# Designing a minibinder for a tyrosine-rich edge of an ASCH domain

A tyrosine flanked by two more tyrosines is the landmark of this site on our target, an ASCH domain-containing protein from Clostridia. Our binder has 66 residues. Every structure here is a computer model, and every verdict on binding is a prediction drawn from it, with nothing measured.

The target: MDQNSIADFVKGFCPEIKKYEAYYYGYPEIADELCTLVLTGEKRATTSLLKLYELEQEPLPCAGDYSVILDSAQRPRCITRITKVTQVRFCDISEEYARREGEGDKSLAYWKKAHREAFSRECREECGIEFTEDMICVCEEFEVVYRGESENKQ

The starting binder: MFFLEIRFSVVGEDNDELLLSLLRLIDFLRKAGKSPSEIYRVVRRRVDEVDSDKNISPSPHFSSRR

Computed backbone of the complex, before any changes:
């Protein structure tokens, strides 16, 4: 009945958790694709620009932070926990980190092409500045700590 | 290819109804062809109007996927 209860999903993992993020990735088709990559362990990192945290005056993500990942039907599918947060210049992103982010063919070339395009548009459209290769990325590595519903099947 | 994710920081319990309504609002606005910035602005305004206890905070995140 309440299969979309995010609060109940969190309680199923750990009732003591009082604060978490909840979201789905991007738009519906991509949301299910990326959620699957997270569930399979193929996607273990995500990357954003430090500049955005500064402009929005938002706190940086921290190791230990929990996120509930939703599918395109807004159903909770897993909980992740941040294990490590680093700040790395875009030009210094490593092949290993790109592999941990797990998107496309998992190569650094793919990672840089995709992120250069996205960050350039973001800087221009939201910040009024040009993206440069020495801008700082906020690199979040995470693990799946709970998958829920596979244990609740009756 | 390029899009804005909206992540909701949630504190406490009994926020599911509001949270799900905000997620459905995002989906509706996206299907209506609204830009990512417009979607965030509408969502932020809705939260400011209905969540006086500040139990839900939207944050913009730009996605580099695809």
């Amino acid at each position: 009945m309440d299969q979309n209860s995010i609060a109940d999903f969190v309680k199923g993992f750990c009732p003591e958790i009082k604060k978490y993020e909840a979201y789905y990735y991007g738009y519906p088709e991509i949301a299910d694709e990326l959620c699957t990559l997270v569930l399979t362990g193929e996607k273990r990192a995500t990357t954003s620009l430090l500049k955005l945290y500064e402009l929005e005056q938002e706190p940086l993500p921290c190791a230990g932070d929990y996120s509930v990942i939703l599918d395109s039907a807004q159903r909770p599918r897993c909980i992740t926990r941040i294990t490590k947060v680093t700040q790395v210049r875009f030009c210094d992103i490593s092949e290993e980190y790109a592999r941990r982010e797990g998107e496309g063919d998992k190569s650094l070339a793919y990672w840089k092409k995709a992120h250069r395009e996205a960050f350039s548009r973001e800087c221009r459209e939201e910040c009024g500045i040009e993206f440069t290769e020495d801008m700082i990325c906020v690199c979040e590595e995470f693990e799946v700590v709970y998958r829920g519903e596979s244990e609740n099947k009756q | 290819m390029f899009f804005l994710e909206i992540r909701f920081s949630v504190v406490g319990e009994d926020n599911d109804e509001l949270l799900l309504s905000l997620l459905r609002l995002i989906d509706f606005l996206r299907k209506a062809g609204k830009s990512p910035s417009e979607i965030y602005r509408v969502v932020r305004r809705r939260v400011d109007e209905v969540d006086s206890d500040k139990n839900i905070s939207p944050s913009p995140h730009f996605s580099s996927r695809r």

That landmark is the target's Tyr24, which ends a strand. The binder lays its first strand alongside, rests its first helix nearby, and reaches neighbouring target helices with its second helix and second strand. Edits are always to the binder, and each mutant is built from and compared with the incumbent, the best design so far.

## The second strand and the target's helices

Does tyrosine in place of Ser64 reduce predicted affinity for the target?

Result: No, predicted affinity increases, and this mutant becomes the incumbent. The second-strand serine hydrogen-bonds to the target's His115, whereas tyrosine packs against target Ala114. Binder Arg7 gains a hydrogen bond to target Thr46, while binder Arg65 loses its salt bridge to target Glu103. A broad ring plausibly covers the small alanine well enough to repay the losses.

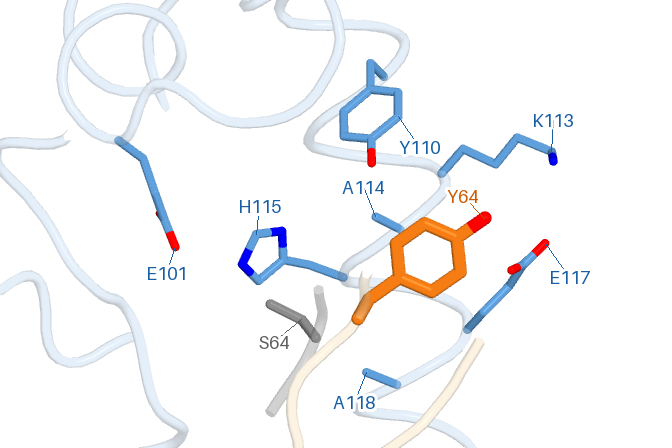
Tyrosine in place of Ser64 near target Ala114 and His115, with the old side chain gray, the new one orange and target residues blue. In every panel, a dashed line is a polar contact in that particular model; the text follows the consensus of the predictions, so the two can differ.

Do we sacrifice computed binding strength with histidine in place of Ser9, arginine in place of Leu20, tyrosine in place of Phe62 and glutamine in place of Ser63?

Result: No, modelled strength improves, and all four edits carry forward. Tyr62 keeps phenylalanine's packing on target Glu122 and Glu126, and its hydroxyl allows a hydrogen bond to Glu126. Arg20, on the first helix, reaches the backbone of target Asn4. His9 and Gln63 only graze the target. The new bonds may explain the gain, though no edit is isolated.

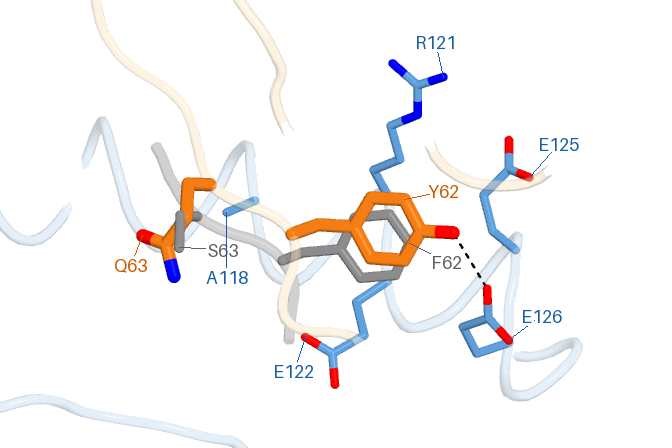
Tyrosine in place of Phe62 and glutamine in place of Ser63, near target Ala118, Glu122 and Glu126.

## The paired strands and their surroundings

Is modelled binding strengthened by tyrosine in place of Phe2, isoleucine in place of Arg7, glutamine in place of Glu13 and glutamate in place of Leu19?

Result: No, predicted binding gets far weaker. With no reliable placement for this mutant, we can only consider what it gives up. Arg7, on the first strand, hydrogen-bonds to target Thr46 and forms a salt bridge with target Glu140; isoleucine can do neither. Glu13's charge pairing with target Lys18 also goes, and Leu19's nonpolar contact with target Ile6 is handed to an acid.

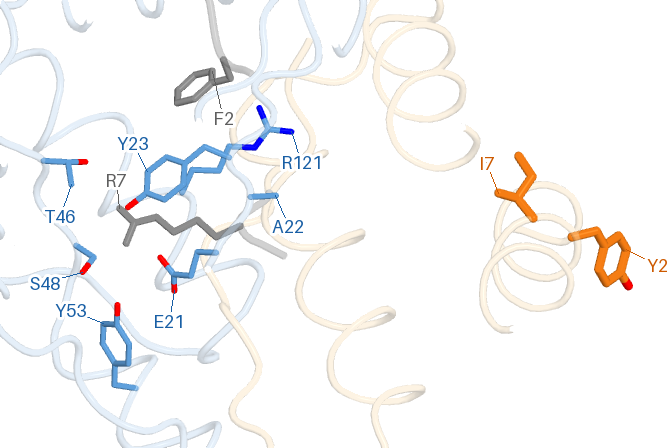
Isoleucine in place of Arg7 and tyrosine in place of Phe2, overlaid on the incumbent's pose near target Tyr23, Thr46 and Arg121.

What verdict describes the effect of tyrosine in place of Arg7, isoleucine in place of Leu23, alanine in place of Arg24 and tryptophan in place of Tyr64?

Result: Decline, predicted to be steep. The model finds no convincing complex. Arg7's charge disappears again, Leu23 changes shape where it meets target Tyr24, and a bulkier ring must fit by target Ala114 and Glu117. Any of these could be responsible.

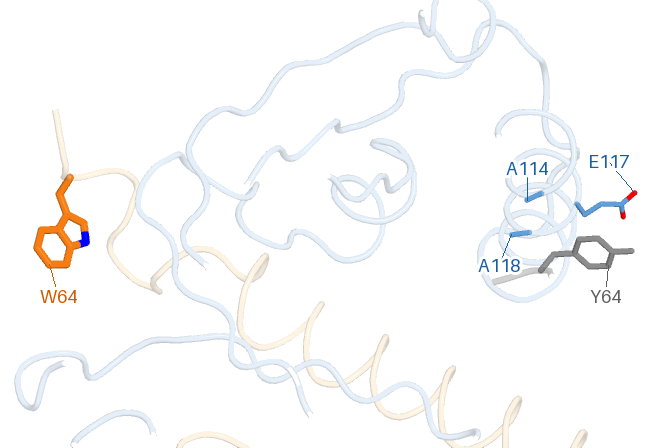
Tryptophan in place of Tyr64, overlaid on the incumbent's pose near target Ala114, Glu117 and Ala118.

Which is predicted to bind more tightly, the incumbent or a mutant with proline in place of Phe2, glycine in place of Leu4, leucine in place of Arg7 and glutamine in place of Asp16?

Result: The incumbent, by a wide predicted margin. The mutant cannot be placed with confidence. Proline and glycine both tend to destabilize strands, and Phe2's packing on target Ala118 and Arg121 is at stake. Arg7 and Asp16 also surrender charges suited to their polar partners.

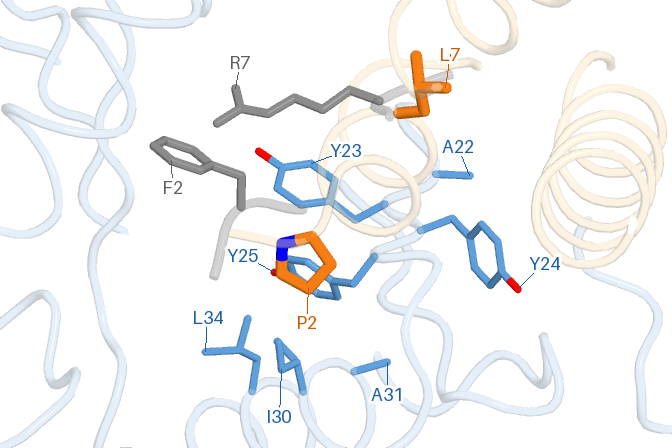
Leucine in place of Arg7 and proline in place of Phe2, overlaid on the incumbent's pose near target Tyr23, Tyr25 and Ile30.

Does leucine in place of Ile6 reduce the expected affinity?

Result: Yes, computed affinity falls sharply, and no trustworthy pose remains. Ile6 only brushes target Ala22 and Tyr23, so contacts do not explain this. Isoleucine branches next to the backbone, which favors a strand, and leucine may hold the binder's pairing edge in shape less well.

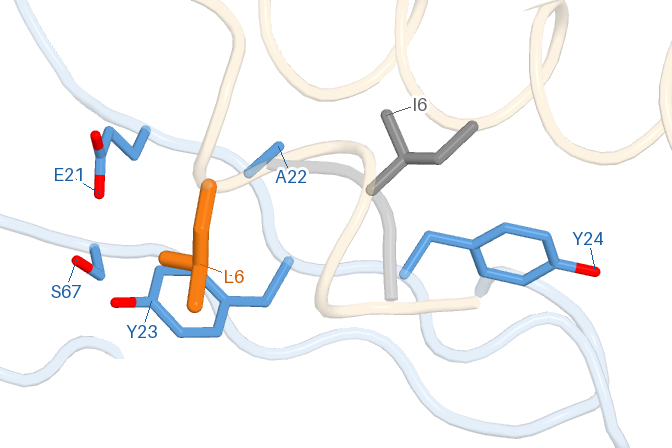
Leucine in place of Ile6, overlaid on the incumbent's pose near target Ala22, Tyr23 and Tyr24.

Is modelled strength sacrificed with isoleucine in place of Arg7, glutamate in place of Asp16, lysine in place of Tyr40 and tyrosine in place of Arg65?

Result: Yes, a great deal of predicted strength is lost, leaving the placement uncertain. The arginines form salt bridges with target Glu140 and Glu33, respectively, which neutral replacements cannot keep. Every mutant lacking Arg7 has fared badly, although always with other edits aboard.

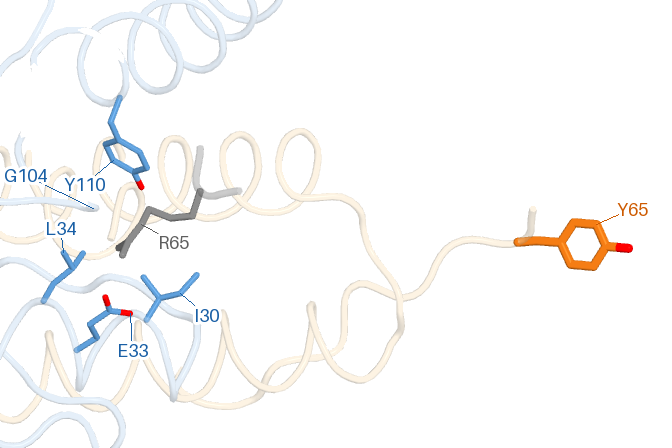
Tyrosine in place of Arg65, overlaid on the incumbent's pose near target Ile30, Glu33 and Leu34.

Do aspartate in place of Glu5, alanine in place of Val10, glutamine in place of Arg44 and tryptophan in place of Tyr62 strengthen predicted binding?

Result: No, binding is expected to be much weaker, and no dependable pose emerges. Val10 pairs backbones with target Tyr20 and packs against it; alanine offers less surface and less strand preference. Glu5 is shortened beside target Tyr23, Arg44 gives up its salt bridge to target Glu56, and position 62 loses its hydroxyl.

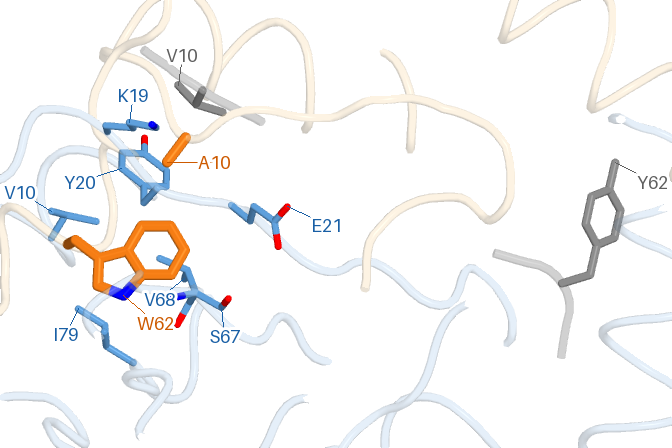
Tryptophan in place of Tyr62 and alanine in place of Val10, overlaid on the incumbent's pose with target Lys19, Tyr20 and Glu21 drawn.

## The first helix and the rim

What follows from lysine in place of His9, phenylalanine in place of Arg30, serine in place of Asp51 and glutamate in place of Arg66?

Result: Decline, in predicted binding. Lys9 gains a salt bridge to target Glu58. However, Phe30 keeps only arginine's packing on target Tyr27, losing the hydrogen bond to target Gly26's backbone, and Glu66 puts negative charge near target Glu117. These costs may outweigh the new bridge. Position 51 makes no lasting contact either way.

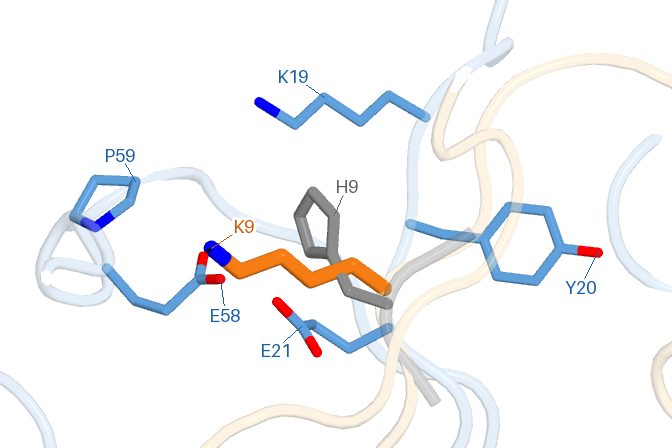
Lysine in place of His9, near target Glu21 and Glu58.

Which is expected to bind more tightly, the incumbent or a mutant with asparagine in place of both Asp27 and Arg30, leucine in place of Pro36 and alanine in place of Pro60?

Result: The incumbent is predicted to. Asn27 keeps the hydrogen bond to target Tyr24, Leu36 meets target Glu126, and Ala60 trades target Leu52 for Tyr53, Glu56 and Glu58. Yet the short Asn30 misses target Gly26 and scarcely reaches Tyr27. Both replacements of Arg30 lose that backbone bond, suggesting that its reach matters.

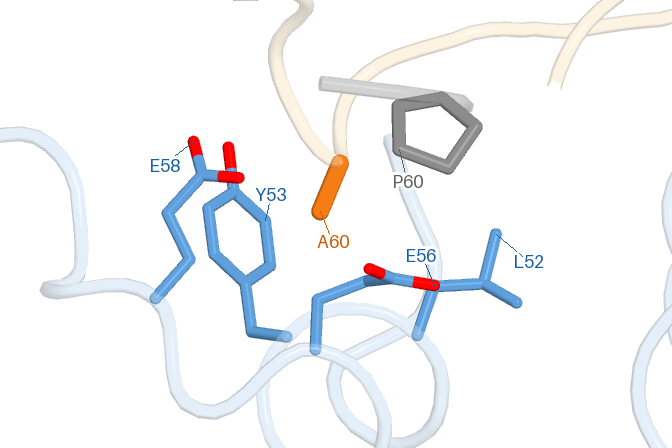
Alanine in place of Pro60 near target Leu52, Tyr53, Glu56 and Glu58, with the old binder overlaid on the new pose.

Is computed affinity reduced by isoleucine in place of Phe2, glutamate in place of Asp16, valine in place of Ile26 and glutamine in place of Arg66?

Result: No, modelled affinity rises, giving a new incumbent. Ile2 covers the same target residues as phenylalanine. Glu16 drops a hydrogen bond to target Ser5 but still bonds to the backbone of target Ile6 and Ala7, where a helix begins and an acid is chemically at home. Val26 and the binder's unchanged Ile6 and Asp27 now pack on target Tyr24, a possible source of the gain. Glutamate at 16 also appears in an earlier poor mutant, so context matters.

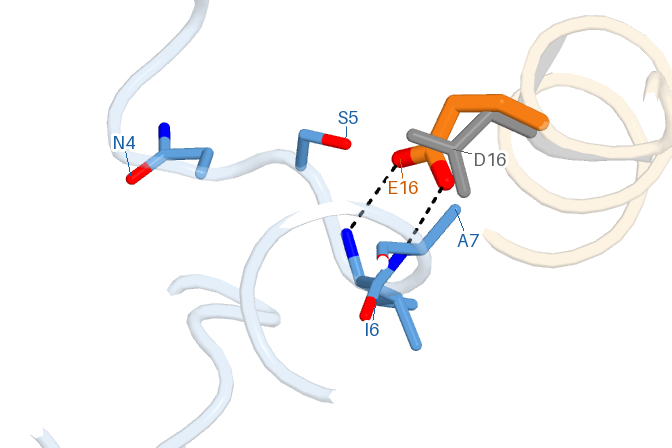
Glutamate in place of Asp16, near target Ser5, Ile6 and Ala7.

## Around Tyr24 and across the acidic face

Do we sacrifice modelled strength with alanine in place of Ile6, serine in place of Phe8, methionine in place of Leu23 and leucine in place of Tyr62?

Result: Yes, predicted strength drops heavily, with no credible pose. Ile6 and Phe8 pair backbones with target Tyr24 and Ala22, and small replacements may loosen that strand. Leucine at 62 also lacks the ring and hydroxyl that engage the target from Ala118 to Glu126.

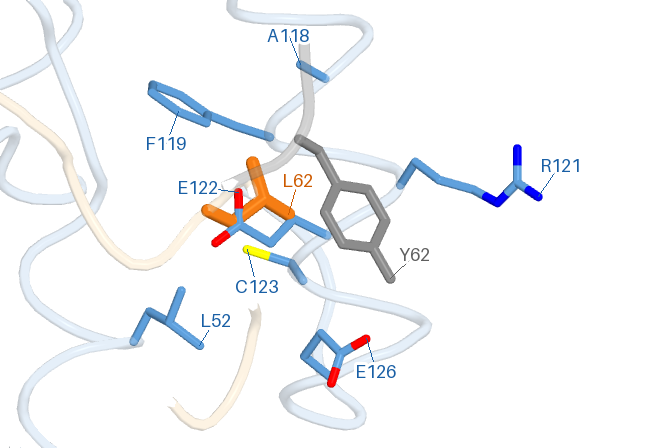
Leucine in place of Tyr62, overlaid on the incumbent's pose near target Ala118, Glu122 and Glu126.

Is predicted binding strengthened by arginine in place of Gly12, asparagine in place of Glu16, alanine in place of Arg41 and glutamate in place of Gln66?

Result: No, computed binding is far weaker, and the model cannot settle on a placement. Gly12, in a loop, pairs with target Lys18's backbone and may need glycine's flexibility. Asparagine removes the charge facing the start of the target's helix, and alanine cannot reproduce Arg41's bond to target Glu125's backbone.

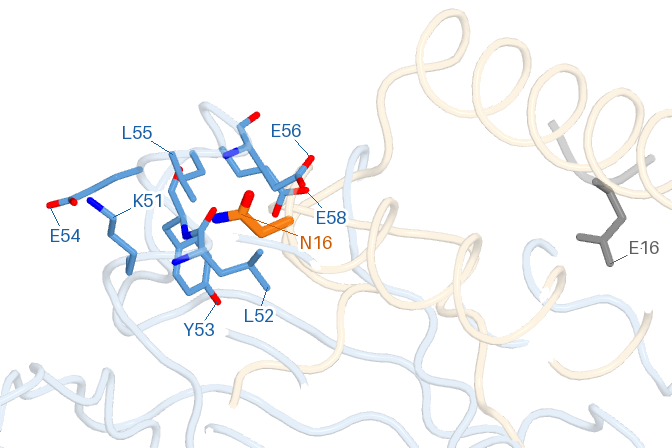
Asparagine in place of Glu16, overlaid on the incumbent's pose with target Leu52, Tyr53 and Glu56 drawn.

What verdict fits histidine in place of Glu5, leucine in place of Ile6, alanine in place of Val11 and isoleucine in place of Leu23?

Result: Decline, a large one by prediction, with the pose unresolved. Leucine at 6 is already damaging alone in an earlier design and may suffice here. The edits also disturb Glu5's packing on target Tyr23 and Tyr25, and Leu23's on target Tyr24 and Leu70.

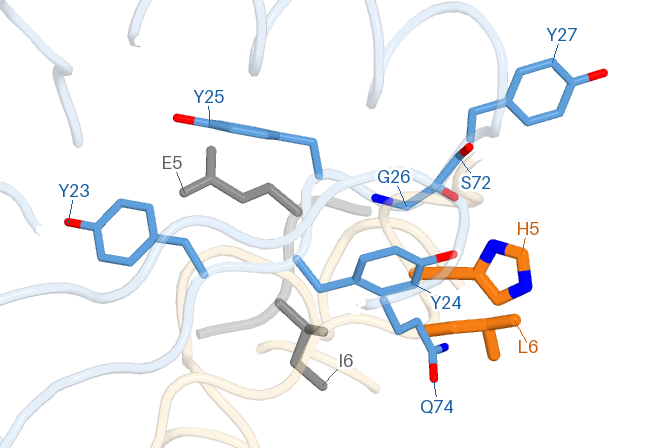
Histidine in place of Glu5 and leucine in place of Ile6, overlaid on the incumbent's pose near target Tyr23, Tyr24 and Tyr25.

Which has the tighter predicted binding, the incumbent or a mutant with tyrosine in place of Phe3, aspartate in place of Glu13, lysine in place of Tyr40 and isoleucine in place of Pro60?

Result: The mutant, according to the model, and it takes over. Tyr3 keeps target Tyr25 and Ile30 and adds Tyr27 and Leu34. Lys40, on the second helix, turns a hydrogen bond with target Glu56 into a salt bridge. Asp13 loses the bridge to target Lys18, and Ile60 makes little contact. Wider packing and better charge matching may share the credit.

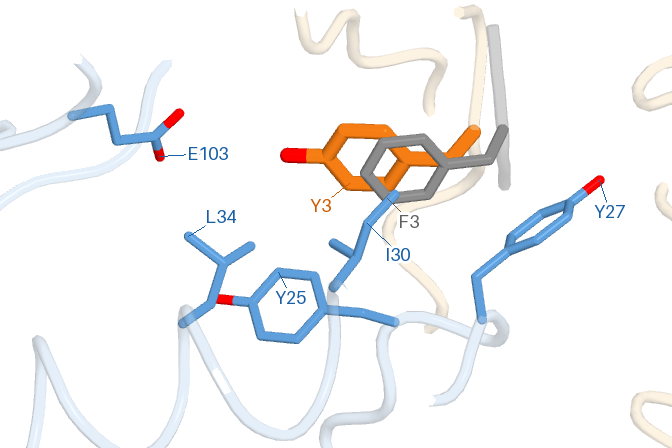
Tyrosine in place of Phe3, near target Tyr25, Tyr27, Ile30 and Leu34.

Does computed affinity fall with phenylalanine in place of Glu5, methionine in place of Phe8, aspartate in place of Leu19 and histidine in place of Tyr62?

Result: Yes, predicted affinity falls steeply, and no pose is reliable. Glu5 now hydrogen-bonds to target Tyr23 and Thr46, which phenylalanine cannot do. Aspartate poorly suits Leu19's nonpolar partners, target Ile6 and Ala22, and histidine may fall short of target Glu126.

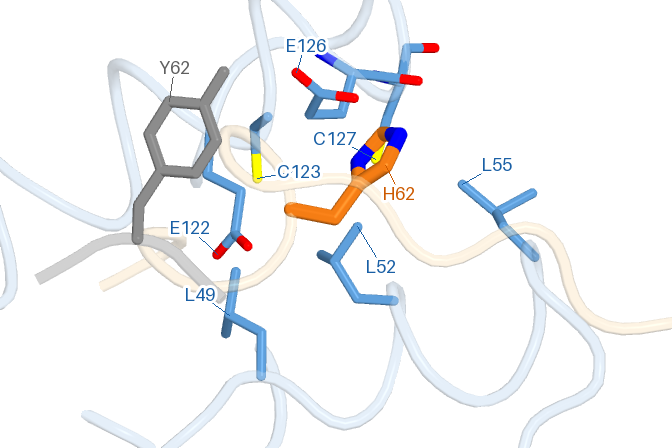
Histidine in place of Tyr62, overlaid on the incumbent's pose near target Leu52, Glu122 and Glu126.

Does arginine in place of Asp48 sacrifice modelled strength?

Result: No, predicted strength is about the same, and the incumbent stays. Neither side chain at this second-helix position keeps contact with the target, which probably explains why reversing the charge matters so little.

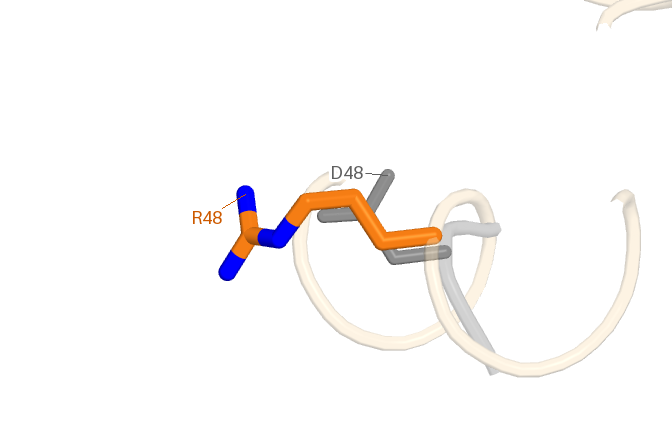
Arginine in place of Asp48, with no target residue close enough to draw.

Do tyrosine in place of Leu4, lysine in place of Glu16, threonine in place of Ser37 and asparagine in place of His61 strengthen predicted binding?

Result: No, modelled binding gets much weaker. Lys16 finds a salt bridge with target Asp8 but abandons the bonds to target Ser5, Ile6 and Ala7. Asn61 loses histidine's packing on target Ser48 and Tyr53. Tyr4's packing on target Tyr27 and Thr37's added bond to target Glu126 apparently cannot compensate.

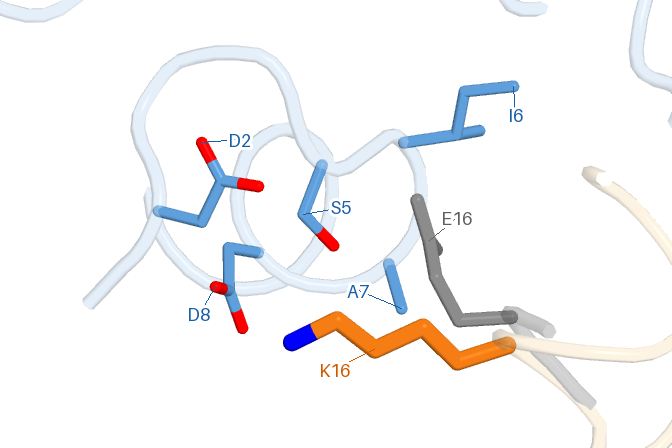
Lysine in place of Glu16, near target Ser5, Ile6, Ala7 and Asp8.

## What this target wants

The best design is the mutant that brings in Tyr3, Asp13, Lys40 and Ile60 on top of the earlier accepted edits. It is predicted to bind far better than the start, with a confidently modelled interface.

Its sequence: MIYLEIRFHVVGDDNEELLRSLLRLVDFLRKAGKSPSEIKRVVRRRVDEVDSDKNISPSIHYQYRQ

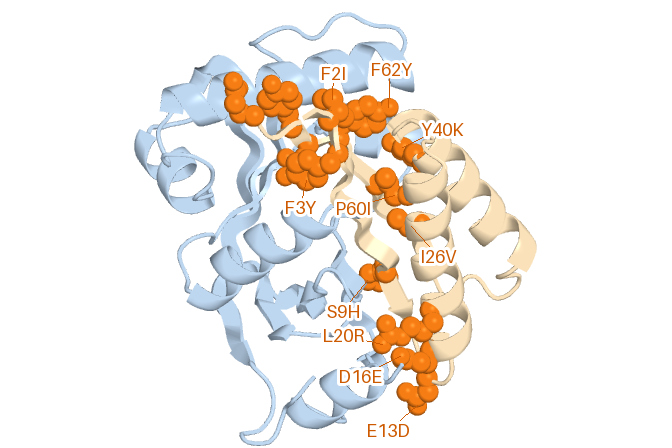
The final complex, with the target pale blue, the binder pale orange and side chains that differ from the start as orange spheres.

The predictions favor a binder strand whose backbone pairs with the target from Lys18 to Tyr24, through binder Ile6, Phe8, Val10 and Gly12. Along it they favor an aromatic ring at 3, glutamate at 5 and arginine at 7. On the first helix, they favor an acid at 16 for the start of the target's helix, nonpolar residues at 19, 23 and 26, and arginines at 20 and 30 that reach target backbone. Binder Lys40, Arg44 and Arg65 answer target glutamates, while Tyr62 and Tyr64 cover the target helix spanning Ala114 to Glu126.

The models disfavor weakening the paired strand, removing Arg7 or Arg30, charging position 19, neutralizing or reversing the acid at 16, and placing an acid at 66. Most of this advice is inferred from grouped edits. The firmest lessons come from single edits, which favor tyrosine over serine at 64 and isoleucine over leucine at 6.